The binder covers a mostly helical surface of the GspF domain-containing protein, a type II secretion system protein from Actinomycetota. Alanines and leucines lie along this surface, bordered by arginines, a histidine and acidic side chains. Every structure here is computed, and every gain, loss or lack of effect is likewise an estimate with no measurement behind it.

Our target is: MRRSVPSGRLADDVAPTLDHLARATAGGQTLRCALEGLPTAPNRPFASLLHRAMDSPQQSRPLHERLAALADDRRGAEATLALSTLELLARHGGPAPSTLDRAASAVRERRAAVAERRAQSAQARLSALVLSALPIAFCGWSLRADPRTAQFLLHTRAGLACLVCGFALNGLGWFWMRRLVGGTR

We start from this two-helix minibinder: KLEKIAALEEELADMAEAKMDLAGIIEDHFKESGAHTPEEREKNKKIAEEILENVDREMERIIKELEEALA

Backbone model:
Amino acid sequence: MRRSVPSGRLADDVAPTLDHLARATAGGQTLRCALEGLPTAPNRPFASLLHRAMDSPQQSRPLHERLAALADDRRGAEATLALSTLELLARHGGPAPSTLDRAASAVRERRAAVAERRAQSAQARLSALVLSALPIAFCGWSLRADPRTAQFLLHTRAGLACLVCGFALNGLGWFWMRRLVGGTR
Amino acid sequence: KLEKIAALEEELADMAEAKMDLAGIIEDHFKESGAHTPEEREKNKKIAEEILENVDREMERIIKELEEALA
Repeated sequence: MRRSVPSGRLADDVAPTLDHLARATAGGQTLRCALEGLPTAPNRPFASLLHRAMDSPQQSRPLHERLAALADDRRGAEATLALSTLELLARHGGPAPSTLDRAASAVRERRAAVAERRAQSAQARLSALVLSALPIAFCGWSLRADPRTAQFLLHTRAGLACLVCGFALNGLGWFWMRRLVGGTR
Repeated sequence: KLEKIAALEEELADMAEAKMDLAGIIEDHFKESGAHTPEEREKNKKIAEEILENVDREMERIIKELEEALA
């Protein structure tokens, strides 16, 4: 089994590699020449992947087929976006620098969005905890601060019904929250 | 097991958003290219469909793994 590169490192190298290709094609190089000029270094896994694909024994195959084969492997969303863009350029041609710049920008925006979602997920868990604790803290504080209110609520049918309804609604809300978080957005 | 399901859902969402970005990149590329005969538009449509189908295939693999994890 060949050693695989962690997808996070690969994804980090996608935008710089696309920037390199955009500059090379803006300078007049073909896409093929730009791909052959990519560095092979341990800190550049996506650039190394593309360079090794250009050096493969199957160099007689069309460039777009080689790129499509790479995209068919599961390498992450950023790599798939970049490889599909390169396949488009290999098949269709046209304004390579602007298309590569757009792809690099999309990859950067995606990386920022992933980081934001991870931060928001942690924040959502904390917020749900705080929101759940506030009603309980208010009830506890109210009962402690005013024993007459606590005795009234416990000793009357109306008070008991309110408590049961309150806990039932709170439970339903919490259960509904768990369904939404666990099953859907 | 729950961590695996969450990772697969995140990967699927990431791939779906990447597909949307890719579709926009393809459309803008063809618009800048400027060739608009009916034959060229049909060829461009086929190229776009084939490229996006690869992304859909990746998404289908992720969905299948998610279904297996939920079973």

Each mutant is built on, and compared with, the best binder so far, which we call the working design.

## Mutant 1

We begin with L8Q, D28N, I47V and E65Q. The binder's D28 and E65 form salt bridges with the target's R102 and R74, while I47 rests against target R91 and L8 grazes R74.

This mutant is predicted to bind more weakly. Both amides lose their salt bridges, and the shorter valine hardly reaches R91. Any of these losses could contribute.

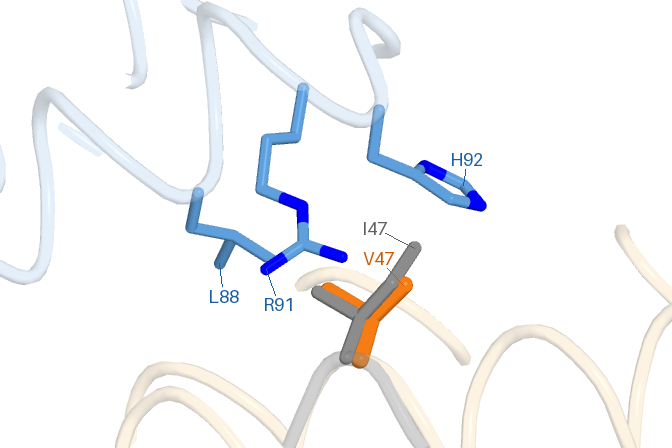
I47V near target L88, R91 and H92, with the old side chain in gray, the new one in orange and target residues in blue. Only one of the repeated predictions is pictured each time, with dashes for its possible hydrogen bonds; the text counts only contacts that most of the models share.

## Mutant 2

Next come E9A and A13K, on the first helix, where neither original residue has a lasting target contact.

The pair is predicted to be neutral. A9 stays clear of the target, and K13 approaches the like-charged target R117 at no apparent cost. We keep the starting design.

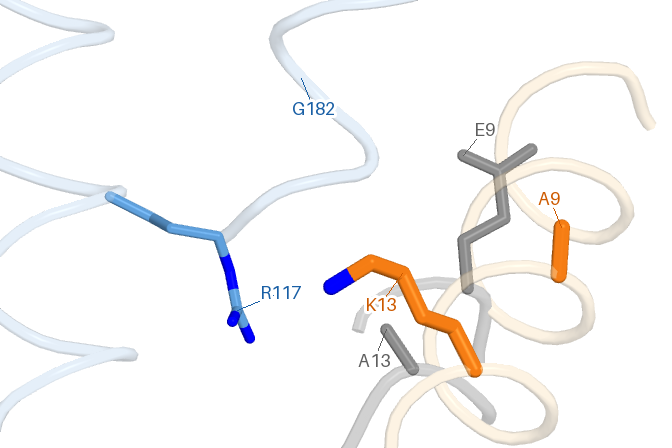
A13K and E9A, with target R117 and G182.

## Mutant 3

Now A13K joins N54R, E58L and L70A. The binder's N54 only brushes target A68 and E87. E58 lies against target R74 and D72, close to the latter's negative charge. A13 and L70 make no regular contact.

Tighter binding is predicted, and all four replacements enter the working design. R54 lies along target A68, A71 and D72 and forms a salt bridge with E87, while L58 touches D72 without repelling it. K13 and A70 stay away from the target, so the new bridge and the relieved repulsion are plausible causes, though neither is isolated.

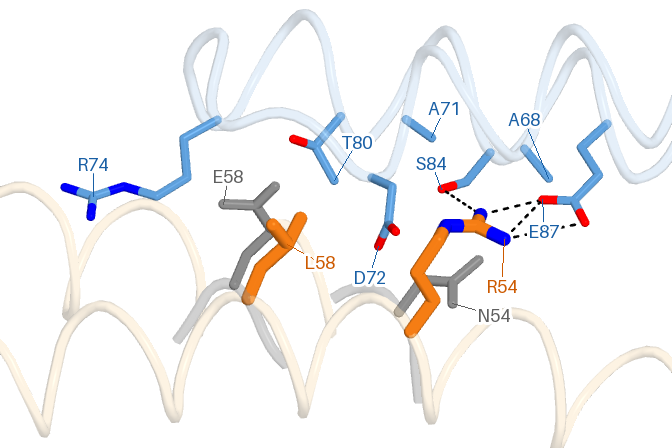
E58L and N54R among target A68, A71, D72, R74 and E87.

## Mutant 4

Here we try L58M and E65A. The binder's L58 contacts target D72, and E65 pairs with target R74.

These replacements are predicted to be harmless, without improving on the working design. Methionine reaches both D72 and R74, while alanine gives up the salt bridge. That bridge may be dispensable, unless methionine compensates.

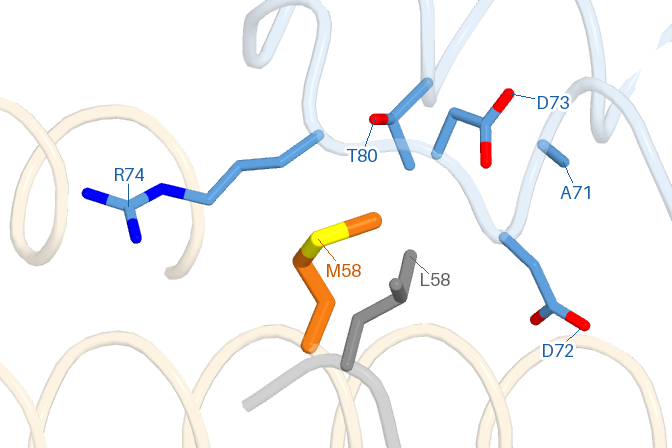
L58M beside target D72 and R74.

## Mutant 5

M15F and I62Q alter one residue on each helix. M15 sits against target A77 and T80, and I62 against target R74.

The prediction is weaker binding. Phenylalanine keeps methionine's partners and adds target G76, but glutamine nearly loses R74. The rigid ring may fit poorly, or the isoleucine's packing may be missed.

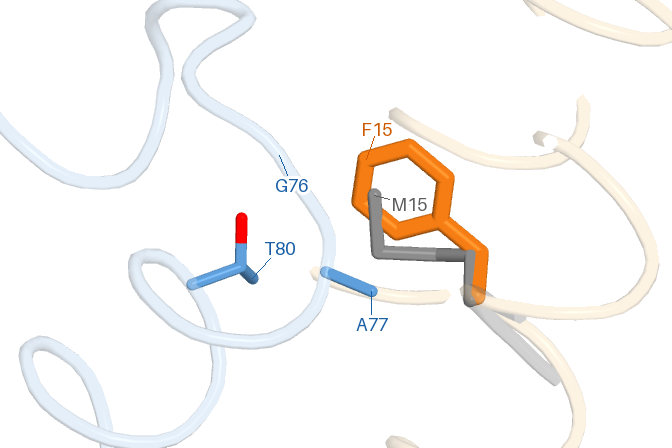
M15F near target G76, A77 and T80, with the old binder superimposed on the new pose.

## Mutant 6

This mutant combines K13V, M15R, L22M and I26V. K13 has no stable partner. M15 covers target A77 and T80, L22 meets target S84, and I26 meets target L88.

The combination is predicted to be deleterious. V13 remains free, M22 touches target L81 as well as S84, and V26 retains L88. R15 hydrogen-bonds to T80 but brings positive charge near target R74, making repulsion one possible explanation.

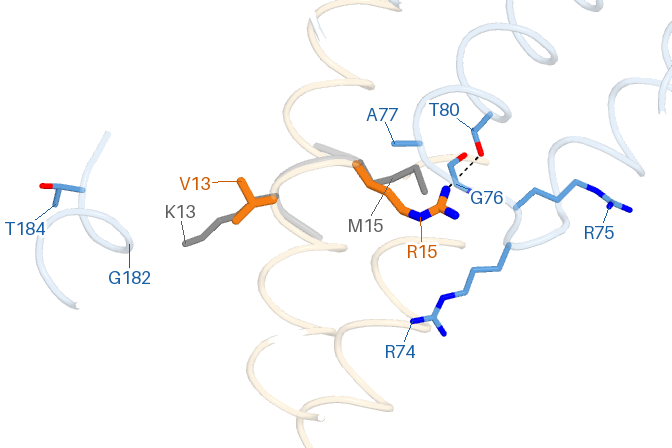
M15R and K13V, with target R74, G76, A77, T80 and G182.

## Mutant 7

Consider E10D and L58I. The binder's E10 has a salt bridge to target R117, and L58 leans on target D72.

Predicted binding is about unchanged, so neither is kept. The shorter aspartate scarcely reaches R117, and isoleucine shifts to target R74. Position 58 seems to accept several nonpolar shapes.

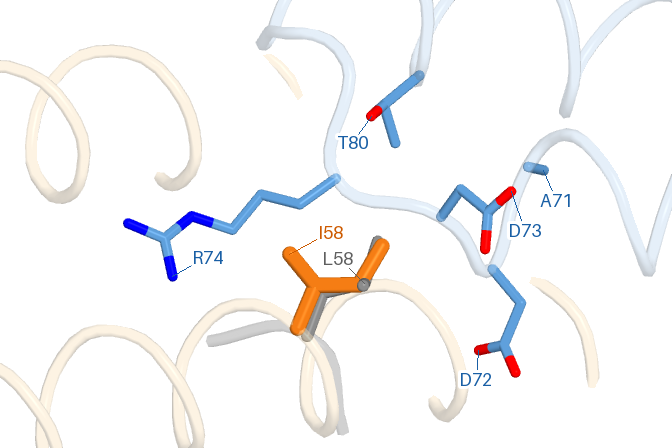
L58I near target D72 and R74.

## Mutant 8

I51R and R61H both lie on the second helix. I51 nestles against target S84 and L88, and R61 hydrogen-bonds to the backbone of target D72.

Together they are predicted to be harmful. R51 gains a salt bridge to target E87 and a hydrogen bond to H92, but leaves L88 and approaches the positive R91. H61 loses the backbone bond, and binder I26 also parts from L88. The new polar contacts apparently cannot repay these losses.

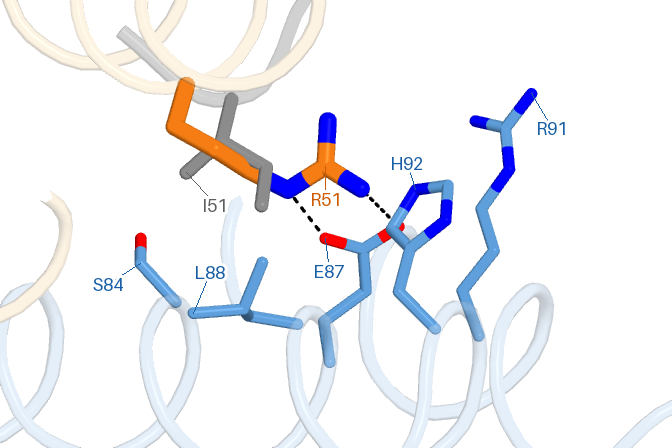
I51R among target S84, E87, L88, R91 and H92.

## Mutant 9

We turn to D14Y and I26M. D14 forms salt bridges with target R110 and R117, and I26 touches target L88.

The effect is predicted to be neutral, and the working design stands. Tyrosine lies against target V114 and R117, hydrogen-bonding to the latter, while methionine keeps L88. The binder's D21 picks up a salt bridge to R110, which may help offset the missing aspartate.

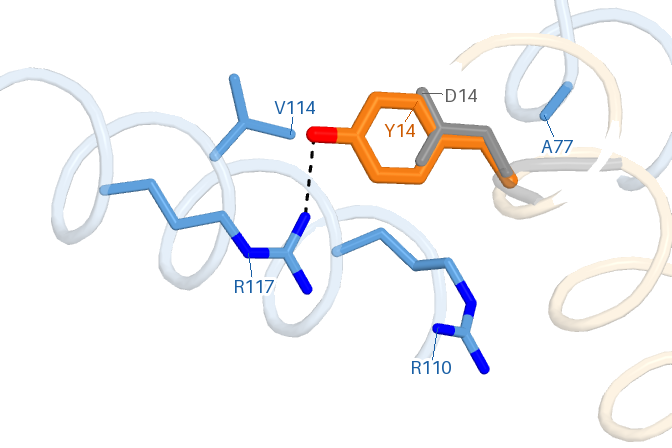
D14Y with target R110, V114 and R117.

## Mutant 10

Now take K1S and N44D. K1, at the binder's tip, has no persistent target contact, and N44 hydrogen-bonds to target H92.

This pair is predicted to be beneficial, and both join the working design. S1 stays free and D44 keeps the same bond, so the contacts do not explain the gain. Both replacements make the binder more negative, which might suit this arginine-rich surface.

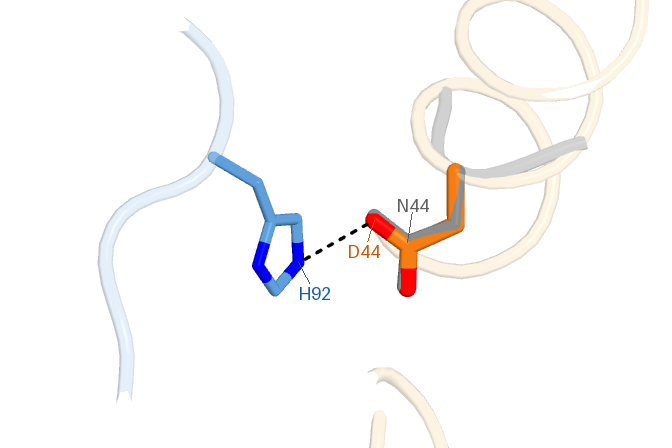
N44D beside target H92.

## Mutant 11

M15I, I51A, R54S and I62M arrive together. On the target, M15 contacts A77 and T80, I51 spans S84, E87 and L88, and I62 meets R74. The binder's R54 lies along target A71 and D72 and pairs with E87.

Binding is predicted to be much weaker. I15 retains only A77, A51 only L88, and S54 loses the salt bridge, although M62 keeps R74. Shrinking neighboring side chains on the second helix probably leaves the interface underfilled.

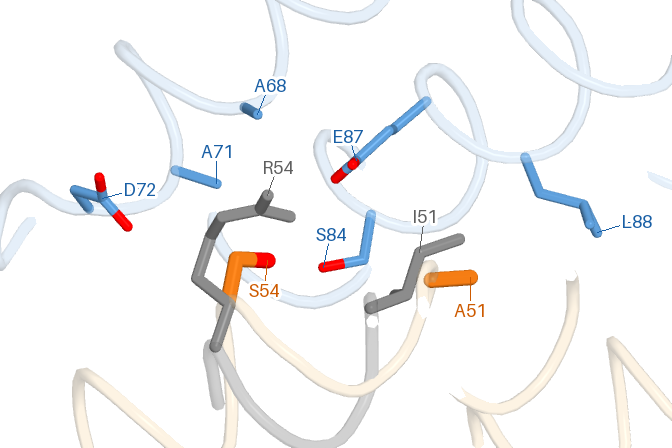
R54S and I51A facing target A71, D72, S84, E87 and L88.

## Mutant 12

G24A and K64E replace two binder residues that make no sustained contact with the target.

No real change in binding is predicted, and we keep neither. Both new residues also stay off the target. Alanine generally favors helices and glutamate adds negative charge, but neither brings a visible benefit, so overall charge alone seems a poor guide.

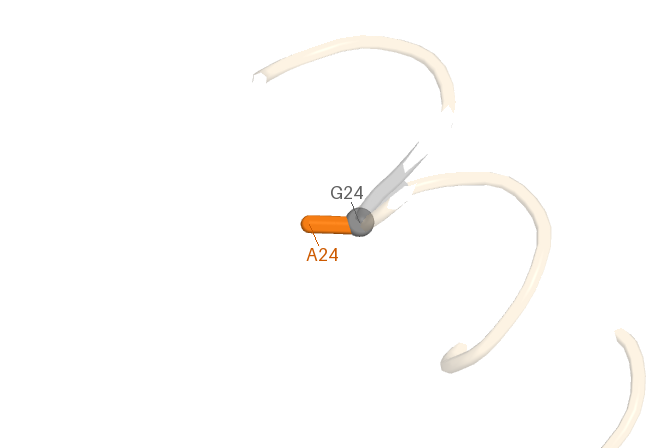
G24A, with no target residue near enough to show.

## Mutant 13

The next set is D14M, D28Y, I47Y and E50D. Each original acid pairs with target arginine: D14 with R110 and R117, D28 with R102, and E50 with R91. I47 also rests on R91.

The set is predicted to bind more weakly. M14 touches target V114, Y28 hydrogen-bonds to target S98, and Y47 to target E87, while D50 falls out of contact. All three positions that held those acids lose their salt bridges, and binder H29 separates from target H92. These losses probably outweigh the new bonds.

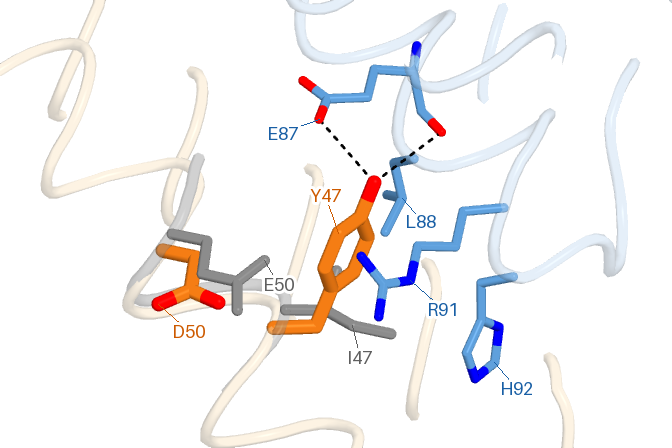
I47Y and E50D near target E87, L88, R91 and H92.

## Mutant 14

Here the replacements are E9G, F30M, R54K and L58E. E9 is free, F30 covers target L88 and H92, R54 engages target A71, D72 and E87, and L58 skims the region around D72.

They are predicted to be deleterious. K54 keeps the E87 salt bridge but loses arginine's packing, M30 retains only H92, and E58 finds no firm partner. Reduced packing may be responsible, and G9, though still off the target, could destabilize its helix.

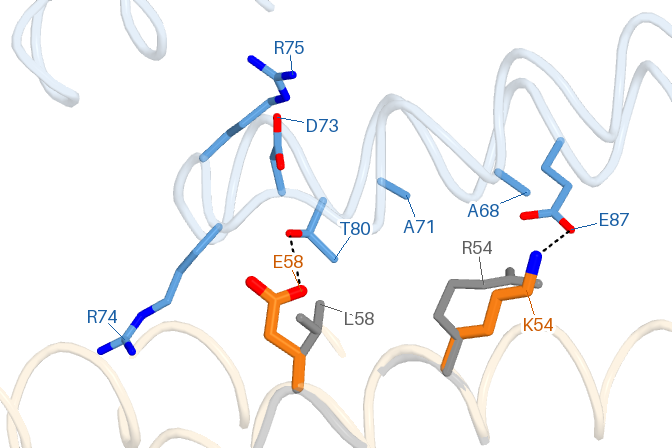
R54K and L58E near target A71, R74 and E87, with the old binder overlaid on the new pose.

## Mutant 15

G24A returns, this time with F30L. G24 has no regular partner, and F30 touches target L88 and H92.

The change is predicted to be harmless but no better, so it is not kept. A24 remains free and L30 holds only H92, suggesting that the ring is not essential. The binder's D28–R102 salt bridge to the target and the hydrogen bond from binder H29 to target H92 also disappear without evident penalty.

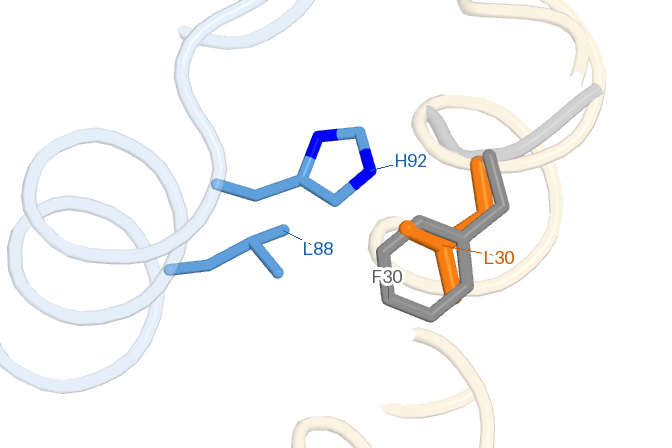
F30L beside target L88 and H92.

## Mutant 16

We now pair R54A with I62R. R54 lies on target A71 and D72 and bridges to E87, while I62 contacts target R74.

This mutant is predicted to bind more weakly. A54 no longer reaches the target, and R62 touches target D73 but sits near the like-charged R74. Lost contact and added repulsion could both contribute.

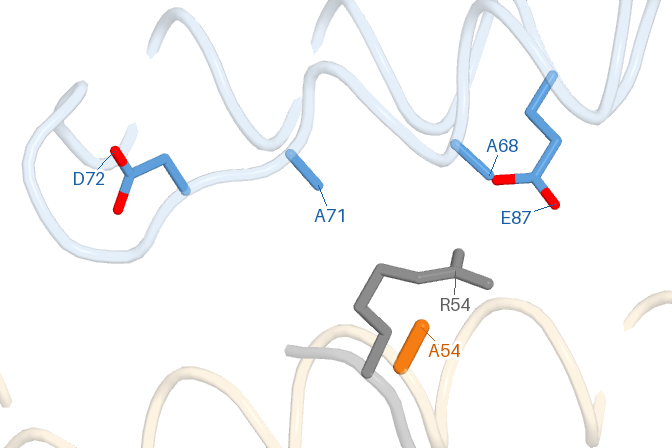
R54A with target A68, A71, D72 and E87.

## What the predictions favor

The best design overall is mutant 10, carrying K1S, A13K, N44D, N54R, E58L and L70A. It is predicted to bind much more tightly than the start, with a confidently modelled interface.

Its sequence is: SLEKIAALEEELKDMAEAKMDLAGIIEDHFKESGAHTPEEREKDKKIAEEILERVDRLMERIIKELEEAAA

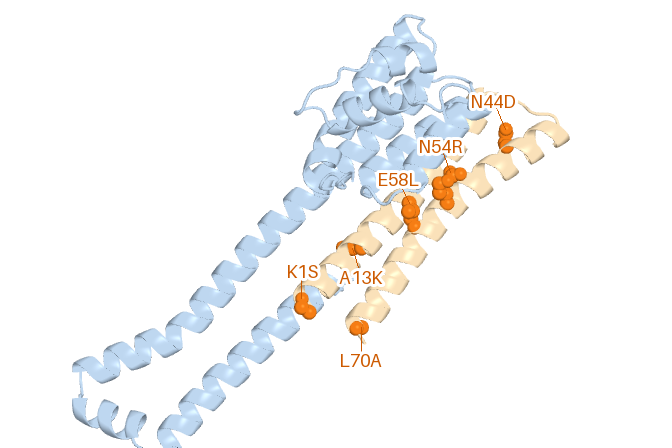
The final complex, with the target in pale blue, the binder in pale orange and side chains that differ from the start as orange spheres.

The predictions favor a nonpolar center. Binder M15, A18, L22, I25, I26 and I51 cover the target from A77 through L81 and L88 to A103, with I47 on target R91 and I62 on target R74. Binder H29 hydrogen-bonds to target G93, H92 and T99, though it was never replaced. Position 26 tolerates methionine, and position 30 leucine.

Around that center, the models favor arginine at binder position 54, long enough to pack and to pair with target E87, and a nonpolar residue at 58. Binder D14, E17, D28, E32 and E50 meet the target's arginines, and D44 meets its H92. Some salt bridges appear expendable, notably those from positions 10 and 65.

The predictions argue against shrinking positions 51 and 54, placing arginine at 15, 51 or 62 beside the target's own arginines, and removing several salt bridges at once. Because these replacements always came in groups, each position's share remains an inference.